# Reading a nanobody interface, mutation by mutation

The target is an oxidoreductase C-terminal domain-containing protein from Actinomycetes.

Target sequence: MPYVWSDQFGLKIQVAGRTDLADEVVPLHGDGLDGGPVRGTVVGYFAGGELVAVAAFGAARYLPRYRSLVAAGAGPAAVSAVAGELRSAATR

Starting nanobody, numbered sequentially: QVQLQESGGGLVQAGGSLRLSCAASGNTSNIAIMGWYRQAPGKEREFVAGIFSGVTWYADSVKGRFTISRDNAKNTVYLQMNSLKPEDTAVYYCAAAKYGSPDTYWGQGTQVTVSS

Computed backbone of the complex, before any changes:
Amino acid sequence: MPYVWSDQFGLKIQVAGRTDLADEVVPLHGDGLDGGPVRGTVVGYFAGGELVAVAAFGAARYLPRYRSLVAAGAGPAAVSAVAGELRSAATR
Amino acid sequence: QVQLQESGGGLVQAGGSLRLSCAASGNTSNIAIMGWYRQAPGKEREFVAGIFSGVTWYADSVKGRFTISRDNAKNTVYLQMNSLKPEDTAVYYCAAAKYGSPDTYWGQGTQVTVSS
Repeated sequence: MPYVWSDQFGLKIQVAGRTDLADEVVPLHGDGLDGGPVRGTVVGYFAGGELVAVAAFGAARYLPRYRSLVAAGAGPAAVSAVAGELRSAATR
Repeated sequence: QVQLQESGGGLVQAGGSLRLSCAASGNTSNIAIMGWYRQAPGKEREFVAGIFSGVTWYADSVKGRFTISRDNAKNTVYLQMNSLKPEDTAVYYCAAAKYGSPDTYWGQGTQVTVSS
């Protein structure tokens, strides 16, 4: 599974998988995809209903869970469940 | 393996605009993150803007004035700089990161000078 990691662009950025394969792009956490604050943003990339990549922007704590979902080719329901679980944990 | 070439720098009056371009060549198929840095005389190189897969972000000092964009088909990233101030005077560097490498690739830089 392809991976990129960088501190050189003003925040910690980690990407698991290839985003150029995607036919659908979904915000999983934060508002960076919609022009809001980028820190805390996680974006999911789907191809044919399978998660093919995840990008985290100053949100490294989420990446292990989503990396596993990319490796498994997880569907939208499984990804949404993990996102909901992680959002609930962050508000406690 | 990746060469980055900036263009579009120059002299402009305060309040003016410039558009920088950075074309990537060589082994470009795995370029993931692209962005811009700048370095003023006697200062450290500082982050300006980044772009990856539809997500953009900016240093606070340029937010609302500068816009980064990218043409993936041309492997080119742009920086639209509006409402320029003398403190924006610097050499502007293009930067890129590739999948599978921890390294950051840098261009040679293009000079931007904003006169008051």

All structures and binding outcomes here are computed predictions, not measurements.

## 1. M34R and W57Y

Are M34R and W57Y likely to make the binder stickier?

Result: No, likely less sticky.

In the parent sequence, CDR2's Trp57 lies against the target's Phe9, Leu11, Ile13, Val38 and Phe57 and hydrogen-bonds to the Phe9 backbone. CDR1's Met34 only grazes that phenylalanine. Tyrosine may cover this greasy patch less well, but the variant has no reliable pose to confirm it.

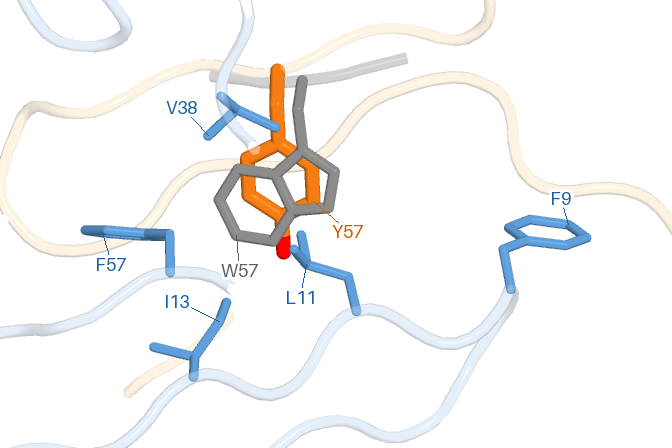
W57Y beside target Phe9, Leu11, Ile13, Val38 and Phe57, with the old side chain gray, the new one orange and the target blue. Only one of the repeated predictions is pictured each time, with dashes for its possible hydrogen bonds; only those that persist from model to model count as bonds in the text.

## 2. F52E and G100S

Would ordering F52E with G100S give a better binder?

Result: No, a far worse one is predicted.

CDR2's Phe52 rests against target Val15, Thr19, Ala55 and Phe57, while CDR3's Gly100 makes a backbone hydrogen bond with target Tyr3. The variant cannot be placed confidently. Burying a charge among mostly nonpolar residues is a plausible cost, though serine may contribute.

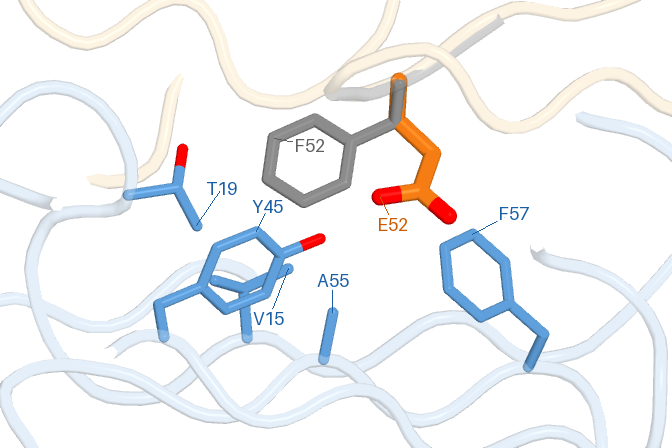
F52E laid onto the parent's pose, near target Val15, Thr19, Ala55 and Phe57.

## 3. W57N and Y99F

Should W57N with Y99F raise or lower binding?

Result: Lower it, most likely.

Asparagine gives up Trp57's broad ring. In CDR3, Tyr99 touches target Val4 and Val15 and hydrogen-bonds to Thr19, and phenylalanine lacks its hydroxyl. Either loss could matter, and no dependable pose emerges.

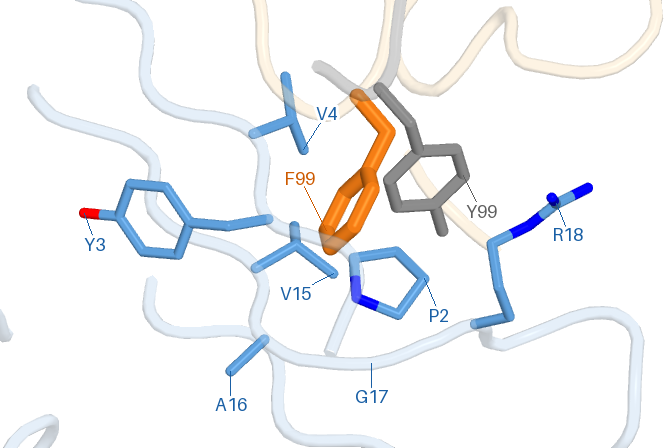
Y99F laid onto the parent's pose, near target Tyr3, Val4 and Val15.

## 4. S29G and A32G

Is the S29G, A32G variant likely to gain or lose affinity?

Result: Likely neither; affinity probably holds.

Both CDR1 residues are peripheral here. Ser29 has no steady partner and Gly29 just brushes target Asp20, while Gly32 loses alanine's faint touch on target Val4. The parent sequence stays.

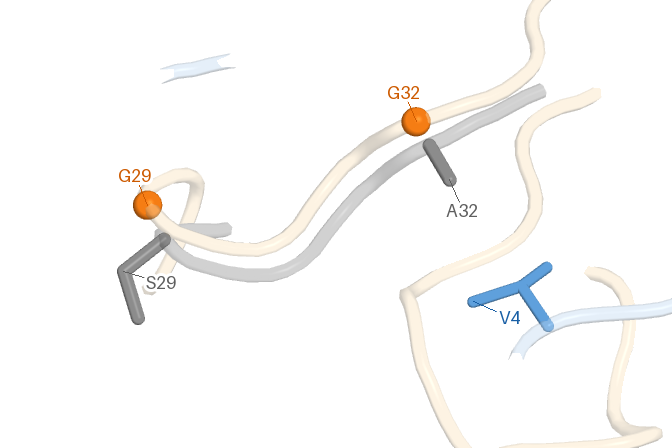
S29G and A32G, shown with target Val4.

## 5. G35A and G100Y

How would G35A and G100Y change engagement with the target?

Result: They strengthen predicted engagement.

In CDR1, Ala35's methyl meets target Phe9, which glycine hardly reached. Tyr100 trades glycine's backbone hydrogen bond for packing against target Tyr3, and the binder's Ala32 and Ile33 settle against target Trp5. Added nonpolar contact probably helps, although the credit cannot be divided. This variant becomes the parent sequence.

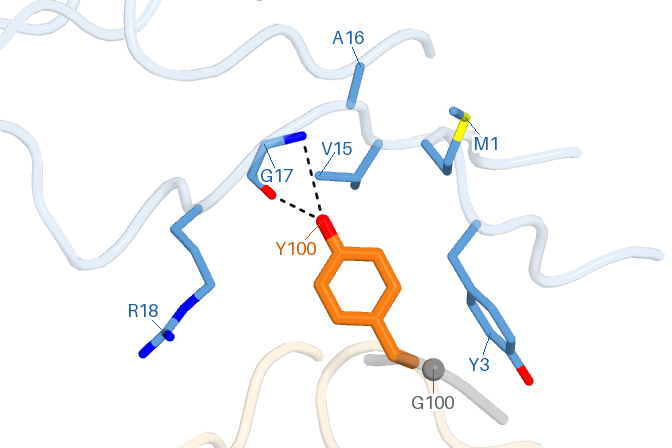
G100Y near target Tyr3, Val15, Gly17 and Arg18.

## 6. S53G

Is S53G likely to make the binder stickier?

Result: Yes, likely stickier.

CDR2's Ser53 touches and hydrogen-bonds to target Tyr45, whereas glycine makes the bond through its backbone. The binder's Phe52 and Tyr99 also gain contacts with target Thr19, suggesting that removing the side chain lets the loops seat more snugly. S53G joins the parent sequence.

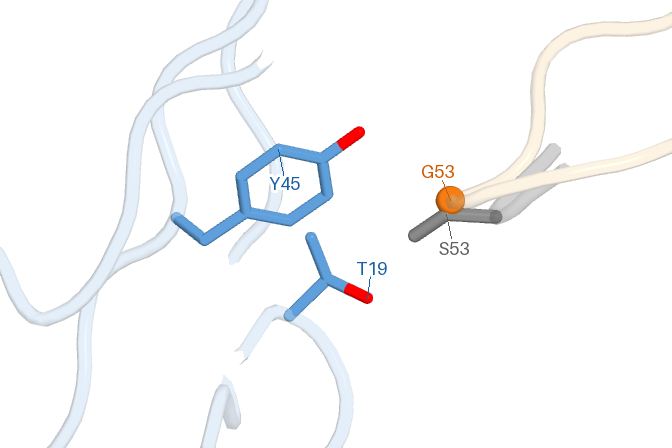
S53G beside target Thr19 and Tyr45.

## 7. A32L

Would ordering A32L give a better binder?

Result: No, a much worse one is predicted.

Leucine touches target Trp5 just as alanine does, but its neighbours suffer. The binder's Phe52 loses Trp5, and Tyr100 loses both target Tyr3 and a hydrogen bond to the Gly17 backbone. The space seems too tight for a larger side chain.

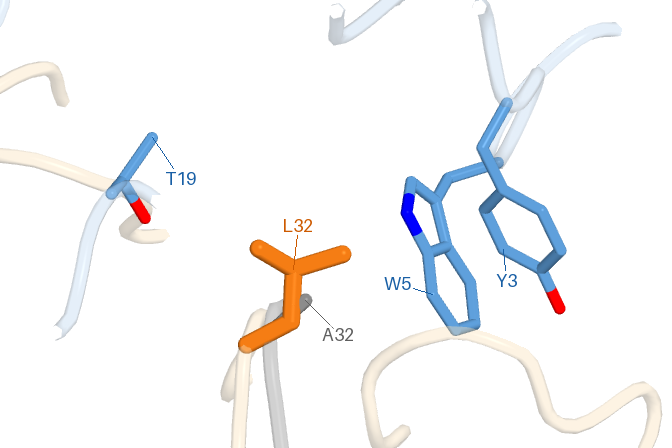
A32L among target Tyr3, Trp5 and Thr19.

## 8. N30G and V55W

Should N30G with V55W raise or lower binding?

Result: Lower it sharply, most likely.

CDR1's Asn30 hydrogen-bonds to target Arg18, and CDR2's Val55 nestles against target Gly32, Leu33 and Phe57. Glycine removes the bonding side chain and tryptophan may be too large, but without a trustworthy pose the cause stays open.

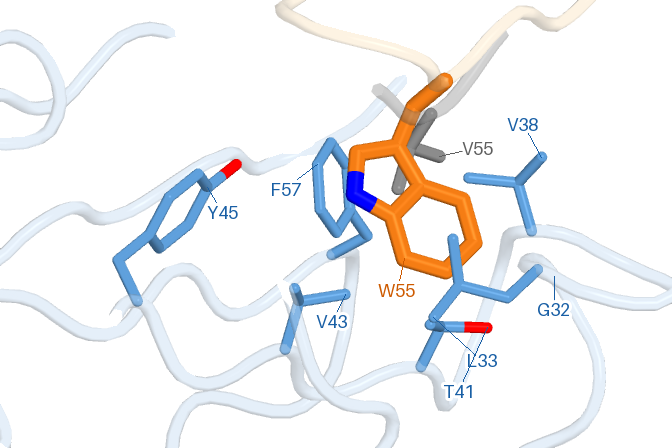
V55W near target Gly32, Leu33, Val38 and Phe57.

## 9. T56E and Y99G

Is the T56E, Y99G variant likely to gain or lose affinity?

Result: Likely to lose affinity.

Binder position 56, in CDR2, skims target Val38 either way. Tyr99 lies against target Val15 and Arg18 and hydrogen-bonds with Thr19 and Asp20, whereas glycine only brushes Pro2, Tyr3 and Val4. Binder contacts with target Trp5 disappear too, making the emptied position 99 the likelier cause.

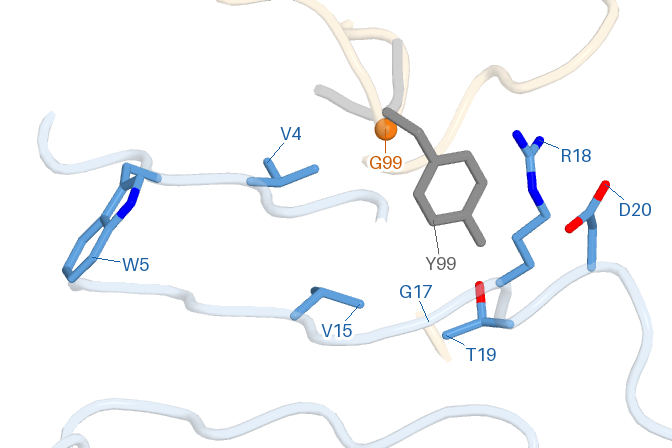
Y99G near target Val15, Arg18, Thr19 and Asp20.

## 10. Y100K and S101G

How would Y100K and S101G change engagement?

Result: They leave predicted engagement about unchanged.

Lys100 keeps only a faint touch on target Tyr3 and drops the bond to Gly17. Gly101 loses serine's backbone bond to that same tyrosine. The binder's Tyr99 now reaches Tyr3, perhaps compensating. The parent sequence stays.

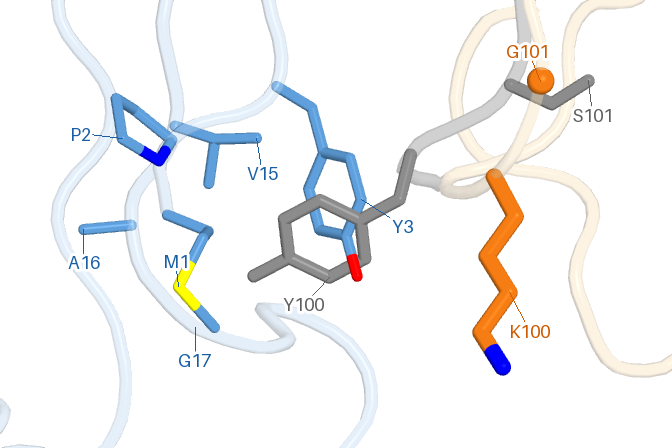
Y100K and S101G near target Pro2, Tyr3 and Gly17.

## 11. W57E

Is W57E likely to make the binder stickier?

Result: No, likely far less sticky.

Glutamate keeps contact with target Phe9 but loses the hydrogen bond to its backbone, along with Leu11, Ile13, Val38 and Phe57. The pose shifts, and CDR1 loses contacts with target Trp5 and Arg18. This lone mutation points to Trp57 as an anchor, on a hydrophobic patch that poorly suits a charge.

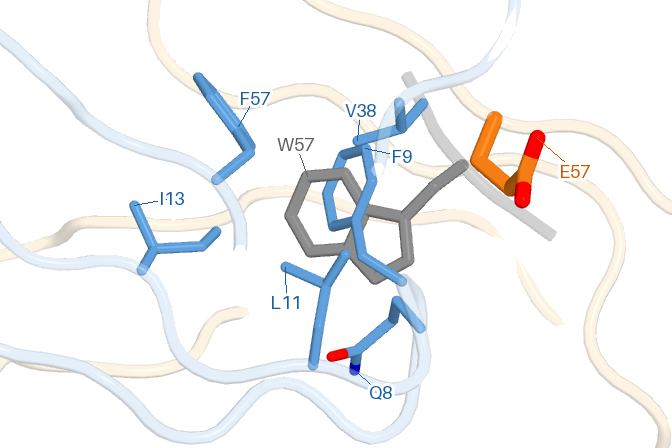
W57E beside target Phe9, Leu11, Ile13, Val38 and Phe57.

## 12. Y99L

Would ordering Y99L give a better binder?

Result: No, a roughly equivalent one is predicted.

Leucine gives up tyrosine's hydrogen bonds and only lightly touches target Trp5, Val15, Thr19 and Asp20. Those bonds therefore look dispensable. Set beside the Gly99 variant, this hints that some bulk is what counts. The parent sequence keeps Tyr99.

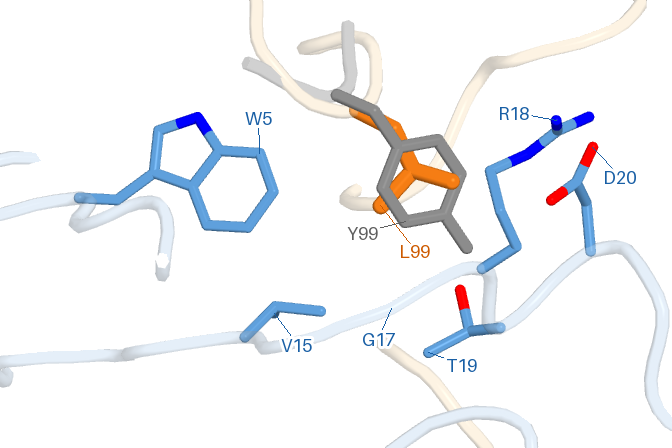
Y99L near target Trp5, Val15, Thr19 and Asp20.

## 13. G53S and A97F

Should G53S with A97F raise or lower binding?

Result: Lower it, most likely.

Ser53 returns to target Tyr45, undoing a favorable mutation. In CDR3, Phe97 adds target Gln8 to alanine's contacts with Trp5 and Phe9, while the binder's Ala35 loses Phe9 and Phe52 loses Trp5. The ring may crowd its neighbours, but the reversion alone could explain the drop.

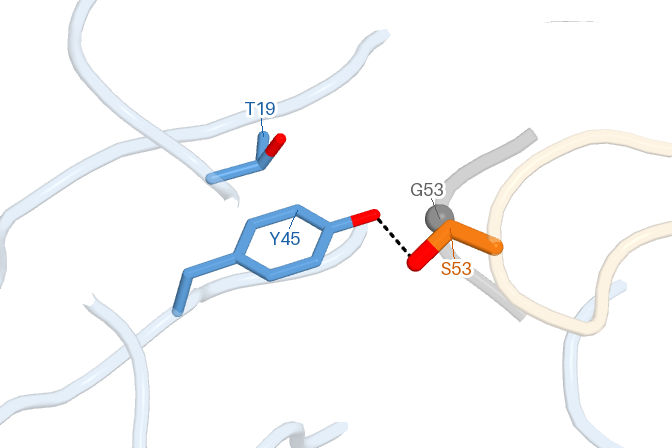
G53S beside target Thr19 and Tyr45.

## 14. F52L and A97L

Is the F52L, A97L variant likely to gain or lose affinity?

Result: Likely to lose affinity.

Leu52 keeps target Val15 and Phe57 but not the ring's contacts with Trp5, Ile13, Thr19 and Ala55. Leu97 merely skims target Ser6, Gln8 and Phe9. Both mutations give up packing against Trp5, so either could be responsible.

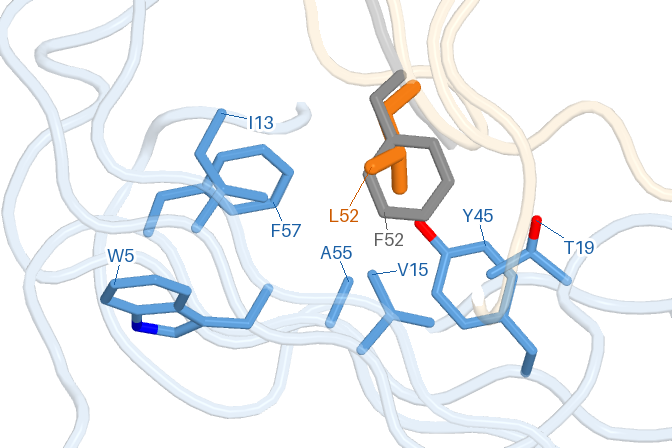
F52L among target Trp5, Ile13, Val15, Thr19, Ala55 and Phe57.

## 15. F52I and S101T

How would F52I and S101T change engagement?

Result: They weaken predicted engagement.

Like leucine, Ile52 holds only target Val15 and Phe57, and CDR1 again lets go of target Trp5. Thr101 loses the backbone bond to target Tyr3. Since an earlier variant tolerated losing that bond, an underfilled site at 52 is the stronger suspect.

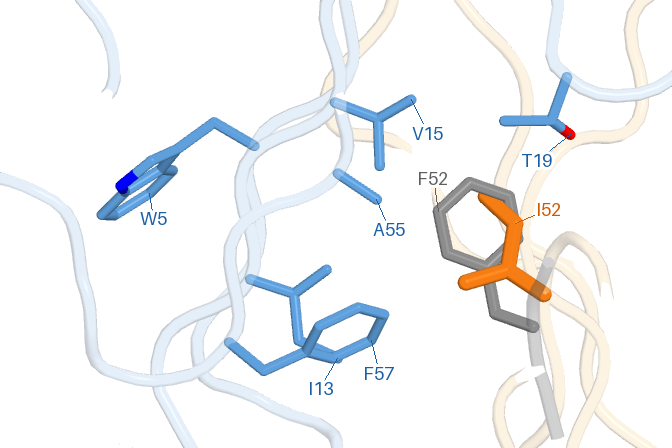
F52I among target Trp5, Ile13, Val15, Thr19, Ala55 and Phe57.

## 16. N30D and A97Q

Are N30D and A97Q likely to make the binder stickier?

Result: No, likely unchanged.

Asp30 turns a hydrogen bond with target Arg18 into a salt bridge. Polar Gln97 loses alanine's packing against target Phe9 and scarcely reaches Trp5. A gain and a loss may cancel, or both may be small. Neither mutation is carried forward.

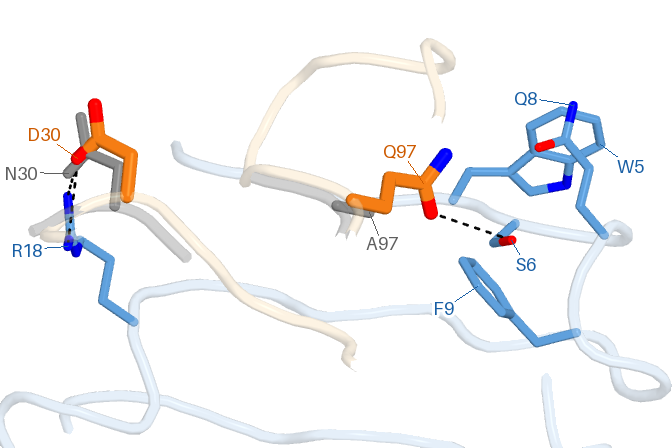
A97Q and N30D with target Trp5, Gln8, Phe9 and Arg18.

## 17. N30D and A97M

Would ordering N30D with A97M give a better binder?

Result: Yes, a better binder is predicted.

Asp30 again pairs with target Arg18, and Met97 lies against both target Trp5 and Phe9. The gain comes despite lost hydrogen bonds from the binder's Trp57 and Thr104. Only position 97 differs from the previous variant, so methionine outperforms glutamine, probably because its flexible, nonpolar chain suits aromatic rings. Both mutations enter the parent sequence.

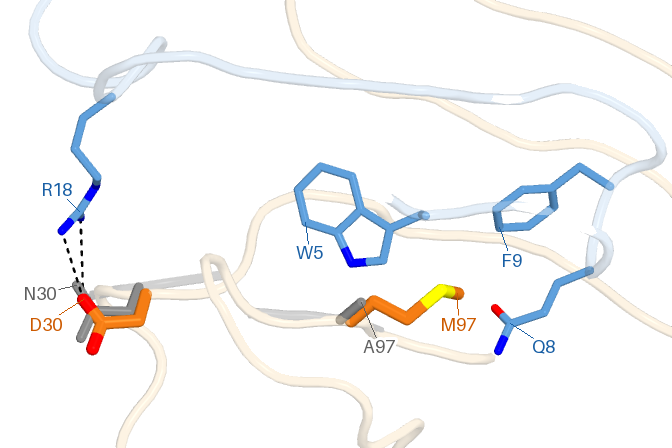
A97M and N30D with target Trp5, Gln8, Phe9 and Arg18.

## 18. F52L and V55F

Should F52L with V55F raise or lower binding?

Result: Neither; binding would likely stay about the same.

The pose shifts. Leu52 leaves the ring's hydrophobic site, keeping target Thr19 and reaching Tyr45, while Trp57 loses target Leu11 and Ile13. Phe55 adds target Val38 and Val43 to valine's contacts, which may offset those losses. The parent sequence stays.

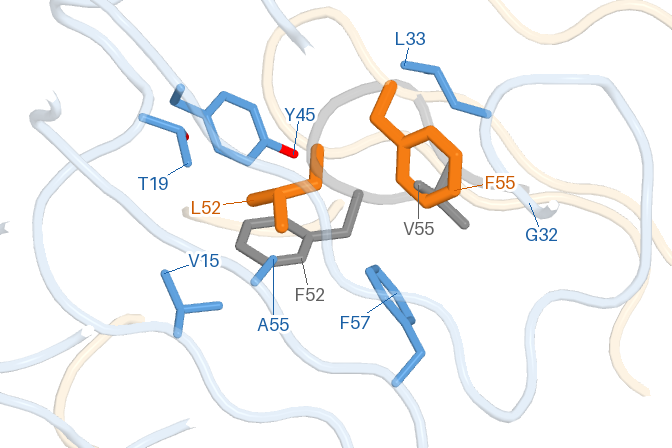
V55F and F52L near target Thr19, Leu33, Tyr45 and Phe57.

## 19. A35G and Y100I

Is the A35G, Y100I variant likely to gain or lose affinity?

Result: Likely to lose affinity.

Binder position 35 only grazes target Phe9 either way. Ile100 loses tyrosine's contacts with target Tyr3 and Gly17, and the binder's Ala32 and Phe52 part from target Trp5. Lysine was tolerated at 100 alongside S101G, so the missing ring may not be the whole explanation.

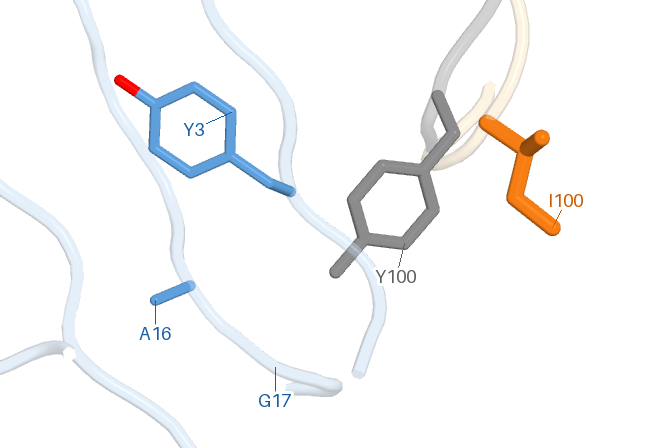
Y100I near target Tyr3, Ala16 and Gly17.

## What the predictions favor

The best design is variant 17, carrying N30D, G35A, S53G, A97M and G100Y. It has a confidently modelled interface and is predicted to bind far better than the starting nanobody.

Final sequence: QVQLQESGGGLVQAGGSLRLSCAASGNTSDIAIMAWYRQAPGKEREFVAGIFGGVTWYADSVKGRFTISRDNAKNTVYLQMNSLKPEDTAVYYCAAMKYYSPDTYWGQGTQVTVSS

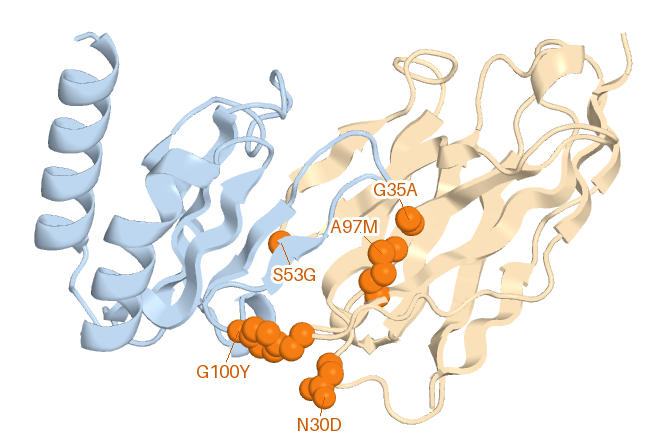
The final complex, with the target pale blue, the binder pale orange and side chains that differ from the start as orange spheres.

The predictions favor broad hydrophobic coverage of this target. The binder's Trp57 spans the patch around target Phe9, Leu11 and Ile13, and Phe52 fills the neighbouring site around Trp5, Val15 and Phe57. Ile33 and a flexible, nonpolar Met97 meet target Trp5 and Phe9, with framework Phe47 also against Phe9. Small residues are favored at binder positions 32 and 53: alanine beside target Trp5, and glycine beside Tyr45.

The rim is more forgiving. Binder position 99 accepts tyrosine or leucine. Tyr100 against target Tyr3 and Asp30 opposite target Arg18 both arrive in improved variants, though neither is tested alone.

The clearest things to avoid are glutamate in place of Trp57 and extra bulk at binder position 32. Paired mutations also caution against tryptophan at 55, glycine at 99, and a charged or smaller residue at 52, where leucine holds even only alongside Phe55.